The target is an ASCH domain-containing protein from Niallia, with the sequence: MMHYEMKLYDEYFELVRKKIKKYEIRLNDEKRKVIEKGDTINFSNYSFPNKYITVVVKEKQYFHSFEDILNYTPLNSIGFLGESIESALDKIYKIYNENEERKLGVILLKIEPILIKNTEYNKNTITI

The starting binder is a nanobody, with the sequence: QVQLVESGGGLVQAGGSLRLSCAASGSTFNYILMGWYRQAPGKQRELVATIFSDGKIKYADSVKGRFTISRDNAKNTVYLQMNSLKPEDTAVYYCRHVVIPSSYDDDYWGQGTQVTVSS

The site centres on target Tyr9 and a target loop running from Tyr46 to Pro49. Binder Ile32 and Phe52 rest against both tyrosines, while binder Tyr37 and Arg96 hydrogen bond to the loop's backbone. Charged target residues, including Lys7, Asp10, Arg26 and Arg32, also meet the nanobody. Numbering is sequential along each chain and follows no antibody scheme. All structures and binding outcomes are computed predictions, not measurements. Each trial alters the parent sequence, meaning the best design up to that point.

The first trial makes the swap Asn30Gln in CDR1. By the model's reckoning, the variant is a much weaker binder than the parent sequence. Binder Asn30 has no lasting contact with the target, yet adding one methylene leaves the complex without a reliable predicted arrangement. The contacts do not explain this.

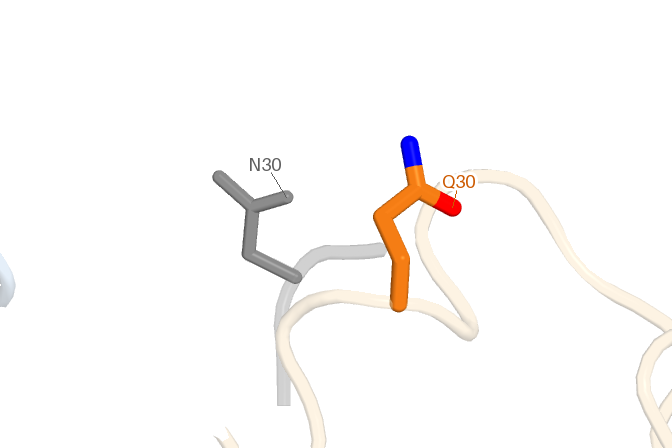
Asn30Gln laid onto the earlier pose, with the old side chain gray and the new one orange; target residues, blue in close-ups, are too distant to draw. Each close-up shows one of several predicted models, with close polar atoms joined by dashes; the description keeps to bonds found in a majority of the models.

Next, Ser53Leu in CDR2 raises predicted binding greatly and is carried forward. The serine has no consistent partner, whereas leucine grazes target Lys94. Elsewhere, binder Ile32 reaches target Ile95, and binder Thr50 gains packing and a hydrogen bond with target Ser47. Leucine's own contact is so light that the benefit probably comes from better seating of the surrounding interface.

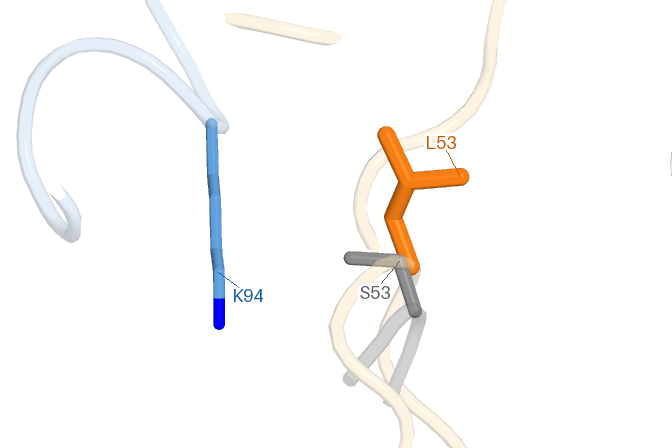
Ser53Leu beside target Lys94.

For Ser103Gly in CDR3, the direction of predicted binding is downward. Serine's hydrogen bond to the backbone of target Glu30 gives way to one from the glycine backbone to target Asp29. Binder Pro101 loses target Tyr96, and binder Ser102 loses its backbone bond to target Arg32, suggesting that glycine lets this loop settle differently.

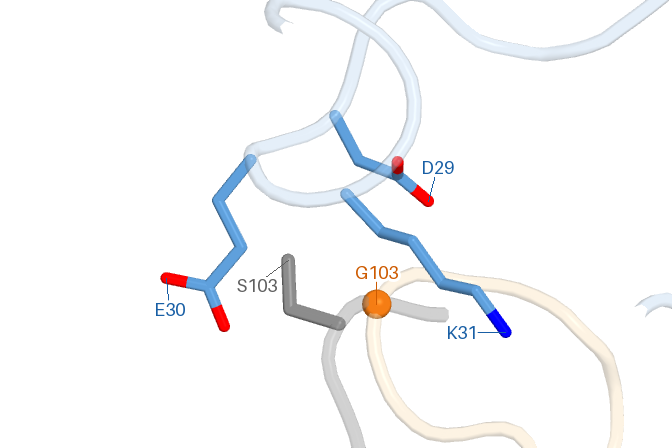
Ser103Gly with target Asp29, Glu30 and Lys31.

The Phe52Gln variant, altered in CDR2, is modelled as a far weaker binder than the parent sequence. Phenylalanine lies against target Tyr9 and Tyr46, but glutamine keeps only Tyr9. Although the backbone of binder Ile32 gains a hydrogen bond to that tyrosine, other binder contacts with target Lys7, Ser47 and Pro49 disappear. In this background, a polar amide seems a poor replacement for a ring spanning two aromatics.

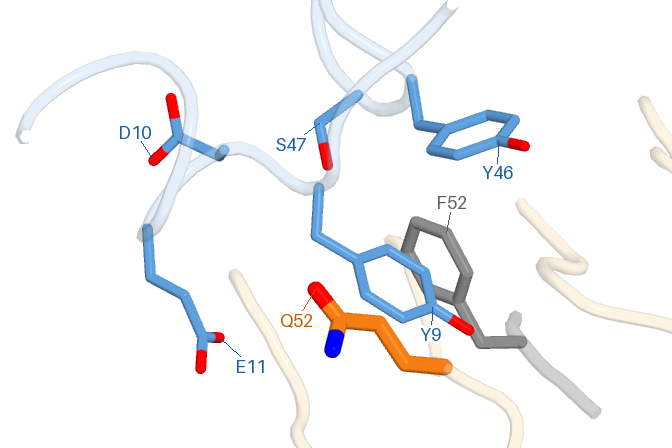
Phe52Gln with target Tyr9, Tyr46 and their neighbours.

In CDR3, Ile100Arg lowers computed binding sharply. Isoleucine makes a nonpolar contact with target Ile95. Arginine instead hydrogen bonds to target Tyr46 and brings its positive charge near target Arg26 and Arg32. Some contacts form elsewhere, but binder Ile32 loses target Ile95 and binder Thr50 loses its bond to target Ser47. Repulsion and lost packing plausibly go uncompensated here.

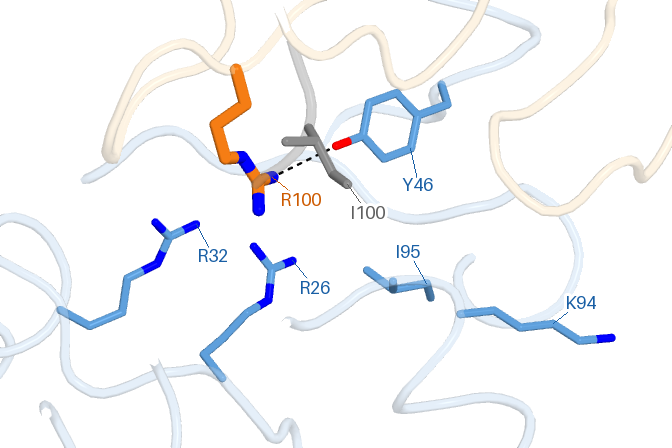
Ile100Arg with target Arg26, Arg32, Tyr46 and Ile95.

With Phe52Gln/Lys58Ile/Val99Ile, predicted binding moves upward, and the variant becomes the parent sequence. Binder Gln52 again touches only target Tyr9. At CDR2 position 58, isoleucine replaces a salt bridge to target Asp10 with packing against that residue, while retaining target Phe48. CDR3 position 99 has no regular partner before or after. Since Phe52Gln alone was costly on the same parent, the other two swaps together evidently compensate. A nonpolar side chain beside Phe48 is an attractive explanation, but neither swap is tested alone.

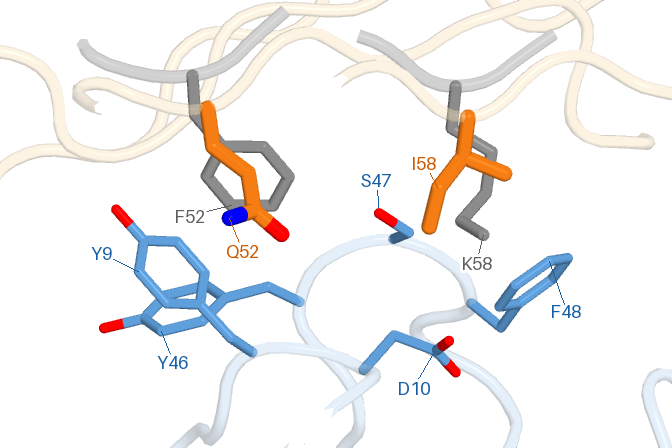
Lys58Ile and Phe52Gln with target Tyr9, Asp10, Tyr46 and Phe48.

The CDR1 swap Ile32Val gives, by the model's estimate, a weaker binder than the parent sequence. Valine preserves the contacts with target Tyr9 and Tyr46, including the backbone hydrogen bond, but loses target Ile95, and the nanobody shifts. Isoleucine's extra carbon appears necessary to span all three.

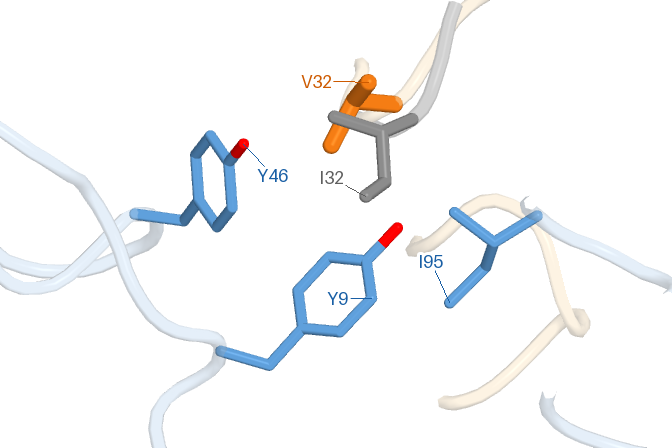
Ile32Val with target Tyr9, Tyr46 and Ile95.

The CDR3 combination Val98Ile/Ile100Arg/Ser103Gly keeps predicted binding about steady and is not adopted. Binder position 98 stays on target Tyr46, and Arg100 again bonds to that tyrosine near target Arg26. The binder repositions, with the Gly103 backbone bonding to target Arg32 and binder Asp105 to target Tyr46. Two previously unfavourable swaps are thus tolerated in this setting, perhaps because the introduced arginine no longer crowds target Arg32.

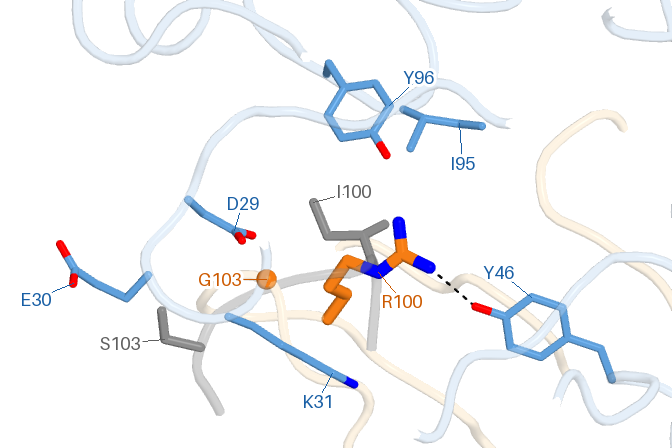
Ile100Arg and Ser103Gly with target Asp29, Glu30, Lys31, Tyr46 and Ile95.

For Ile32Val/Arg96Thr/Asp105Glu, expected binding turns steeply downward. The model cannot place this variant with confidence. In the parent sequence, CDR3 Arg96 bonds to the backbone of target Tyr46 and lies against target Pro49, while binder Asp105 only brushes target Lys31. Ile32Val alone was less damaging, so the CDR3 swaps probably add to the loss, although their shares cannot be separated.

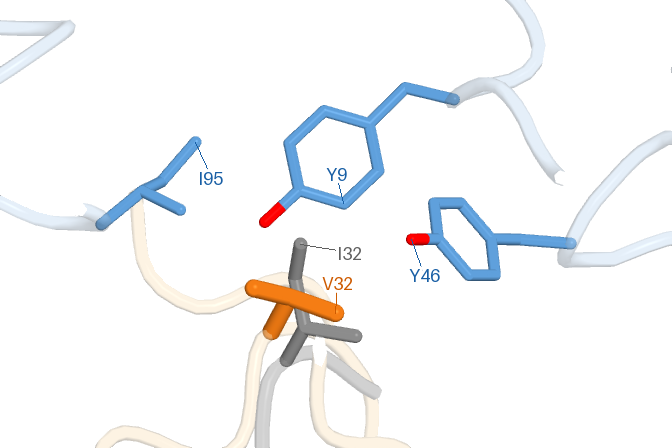
The Ile32Val swap of this trial, with target Tyr9, Tyr46 and Ile95.

Gln52Met/Ser103Asn/Asp106Gly raises modelled binding and becomes the parent sequence. Methionine, flexible and nonpolar, restores contact from binder position 52 to target Tyr46 while keeping Tyr9. In CDR3, where serine made only glancing contacts, Asn103 lies against target Asp29 and Glu30 and hydrogen bonds to the backbone of target Glu30 and Lys31. Gly106 gives up a salt bridge to target Lys7, while binder Asp54 and Lys56 settle onto target Tyr9. The new packing and hydrogen bonds may outweigh the lost bridge, but the gain belongs to the set.

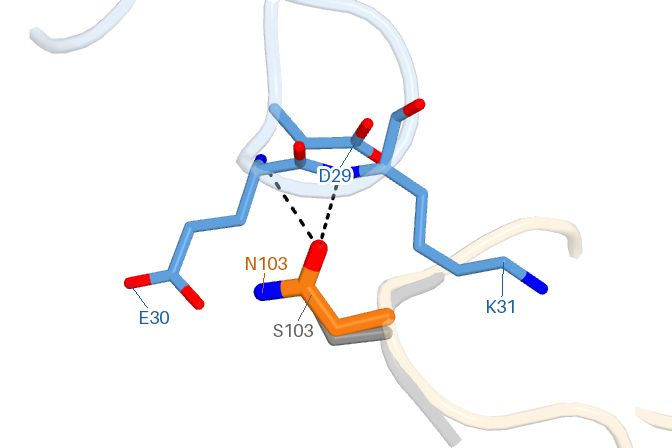
Ser103Asn with target Asp29, Glu30 and Lys31.

Leu33Ile, in CDR1, yields what the model regards as a much weaker binder. Isoleucine retains leucine's contact with target Tyr46 and adds target Ser47. However, binder Met52 loses target Tyr46, and binder Asp54 and Lys56 leave target Tyr9. Branching closer to the backbone may disturb the fit of the neighbouring CDR2, even though side chain size is unchanged.

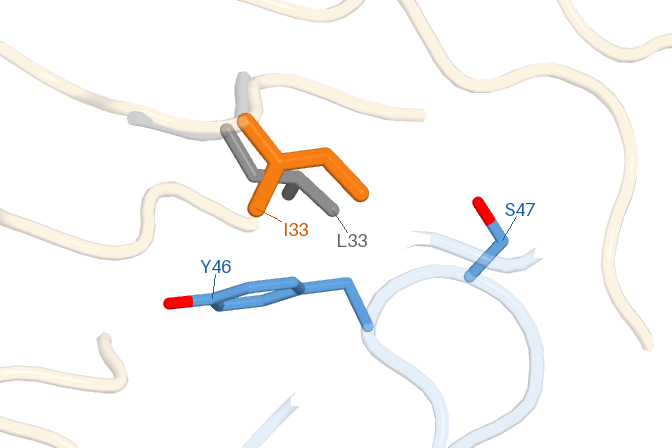
Leu33Ile with target Tyr46 and Ser47.

Across CDR1 and CDR2, Ile32Asp/Asp54Glu/Lys56Glu lowers predicted binding severely. Aspartate at binder position 32 keeps none of isoleucine's packing. Glu54 holds target Lys94 but loses target Tyr9, and Glu56 forfeits both that tyrosine and lysine's salt bridge to target Glu11. The nanobody shifts, and its Tyr31 and Ile100 move onto Tyr9. A carboxylate is costly to bury in a nonpolar patch, and another could repel Glu11, so either may contribute.

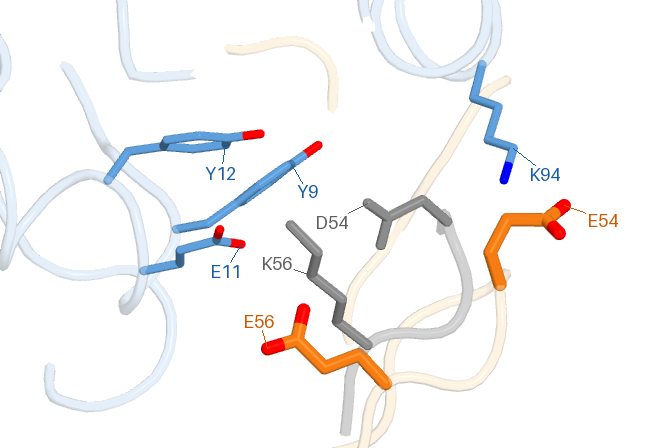
Lys56Glu and Asp54Glu with target Tyr9, Glu11, Tyr12 and Lys94.

When Ile32Val is tried on the current parent sequence, computed binding heads sharply downward. Valine now keeps only target Tyr46, losing Tyr9 as well as Ile95. Hydrogen bonds from CDR3 to target Lys31 and Arg32 also vanish. A loss in two backgrounds supports the inference that this position needs isoleucine's reach.

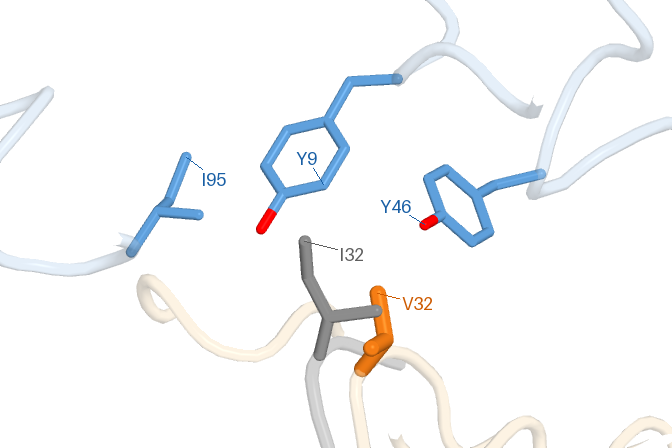
Ile32Val beside target Tyr9, Tyr46 and Ile95.

The CDR2 variant Thr50Val is, by the model's reckoning, a far weaker binder than the parent sequence. Threonine both touches and hydrogen bonds to target Ser47, which valine scarcely reaches. Binder Ile32, Met52 and Asp54 also lose packing partners. Because valine has nearly the same shape with a methyl in place of the hydroxyl, the missing hydrogen bond is the likely cause.

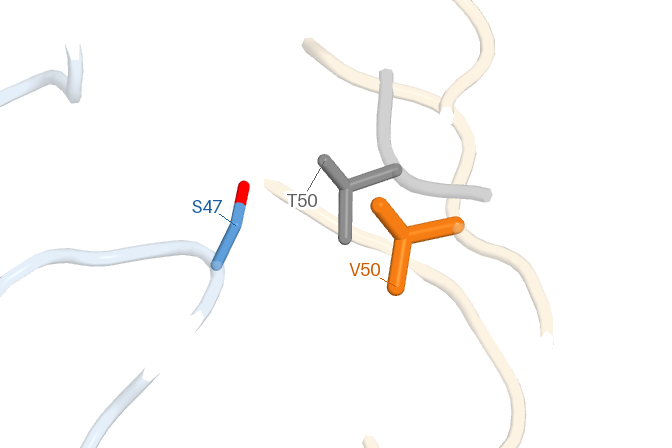
Thr50Val with target Ser47.

Met52Val/Ile58His/Arg96Leu lowers expected binding greatly. No dependable arrangement emerges, so only the old contacts can be read. The swaps shorten the side chain spanning target Tyr9 and Tyr46, put a polar ring where isoleucine met target Asp10 and Phe48, and remove arginine's bond to the target backbone. Any of these could matter.

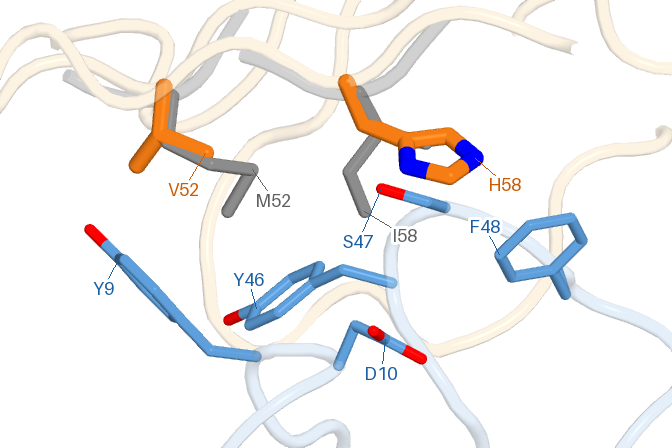
Ile58His and Met52Val laid onto the earlier pose, with target Tyr9, Asp10, Tyr46 and Phe48.

For Leu33Asn/Arg96Leu/Asp105Gly, the predicted direction is strongly downward. The binder's placement is again uncertain. The replaced side chains supplied packing on target Tyr46, a bond to its backbone and a salt bridge to target Lys31, respectively. Every variant lacking binder Arg96 has failed to dock convincingly, which suggests an anchoring role, although that residue is never changed alone.

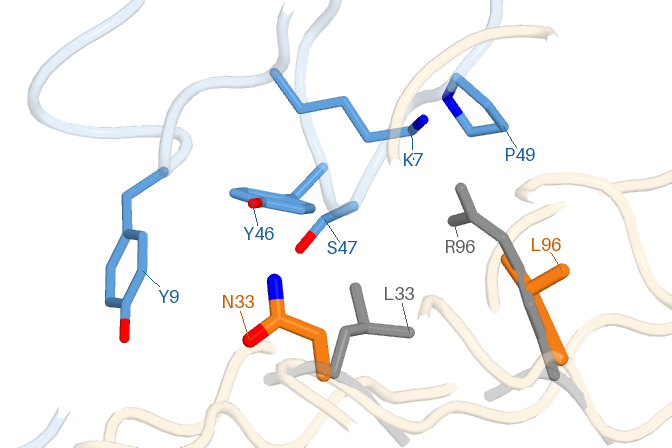
Arg96Leu and Leu33Asn laid onto the earlier pose, with target Tyr46, Ser47 and Pro49.

The Asp54Val/Lys56Ala/Ser102His variant is modelled as a weaker binder than the parent sequence. In CDR2, Val54 keeps target Lys94 and trades target Tyr9 for Ile95, while Ala56 loses target Tyr9 and the bridge to Glu11. In CDR3, His102 meets target Leu27, Asp29 and Glu100, and the backbone bond to target Arg32 passes to binder Pro101. Binder Asn103 loses its bond to target Lys31. The added packing apparently fails to repay these losses, even with binder Lys56 no longer near the like charge of target Lys91.

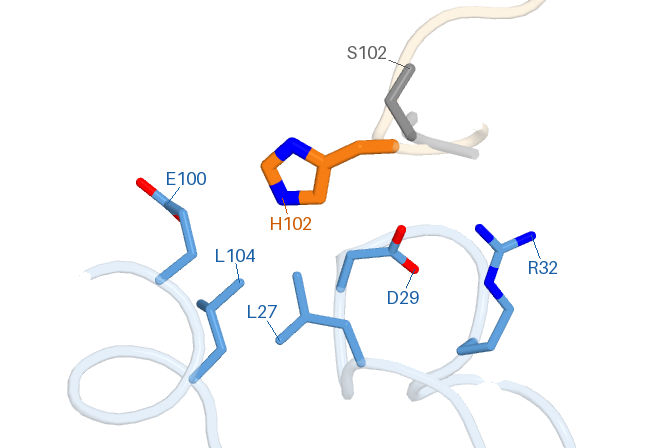
Ser102His with target Leu27, Asp29, Arg32 and Glu100.

The best design overall is therefore the one from the tenth trial. It carries Phe52Met/Ser53Leu/Lys58Ile/Val99Ile/Ser103Asn/Asp106Gly relative to the starting nanobody and is predicted to bind far better, with a confidently modelled interface. Its sequence is: QVQLVESGGGLVQAGGSLRLSCAASGSTFNYILMGWYRQAPGKQRELVATIMLDGKIIYADSVKGRFTISRDNAKNTVYLQMNSLKPEDTAVYYCRHVIIPSNYDGDYWGQGTQVTVSS

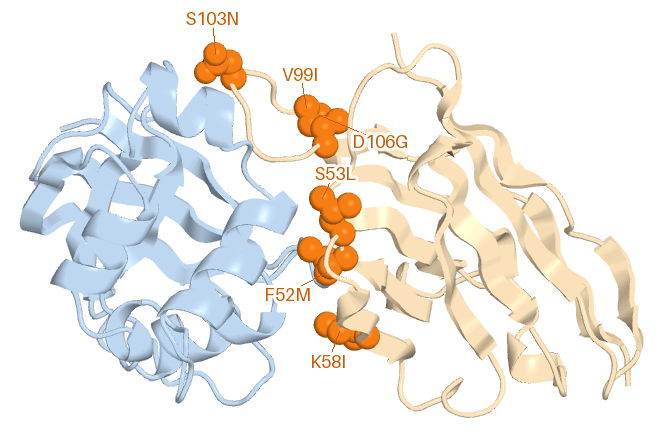
The whole final complex, with the target pale blue, the binder pale orange and the side chains that differ from the start as orange spheres.

Against this target, the predictions favour closely fitted nonpolar side chains over the aromatic patch. Binder Ile32 spans target Tyr9, Tyr46 and Ile95, with binder Leu33 on Tyr46 and Met52 across both tyrosines, while binder Ile58 covers target Phe48. Leucine at binder position 53 helps despite little direct contact. The target's Tyr46 to Pro49 loop also appears to need hydrogen bonding partners, supplied by binder Tyr37, Thr50 and Arg96. Around this core, the favoured design is polar: binder Asn103 bonds to the target backbone, and binder Lys56, Asp105 and Asp107 pair with target Glu11, Lys31 and Lys7, respectively. Single swaps support the choices at binder positions 32, 33, 50 and 53, whereas Met52, Ile58 and Asn103 are supported only in combination.

The predictions argue against shortening or charging binder position 32, moving the branch at 33, removing the hydroxyl at 50, lengthening Asn30 to glutamine and, less certainly, replacing Arg96. Binder Gln52, Arg100 and Gly103 are each unfavourable alone and are tolerated only alongside other swaps.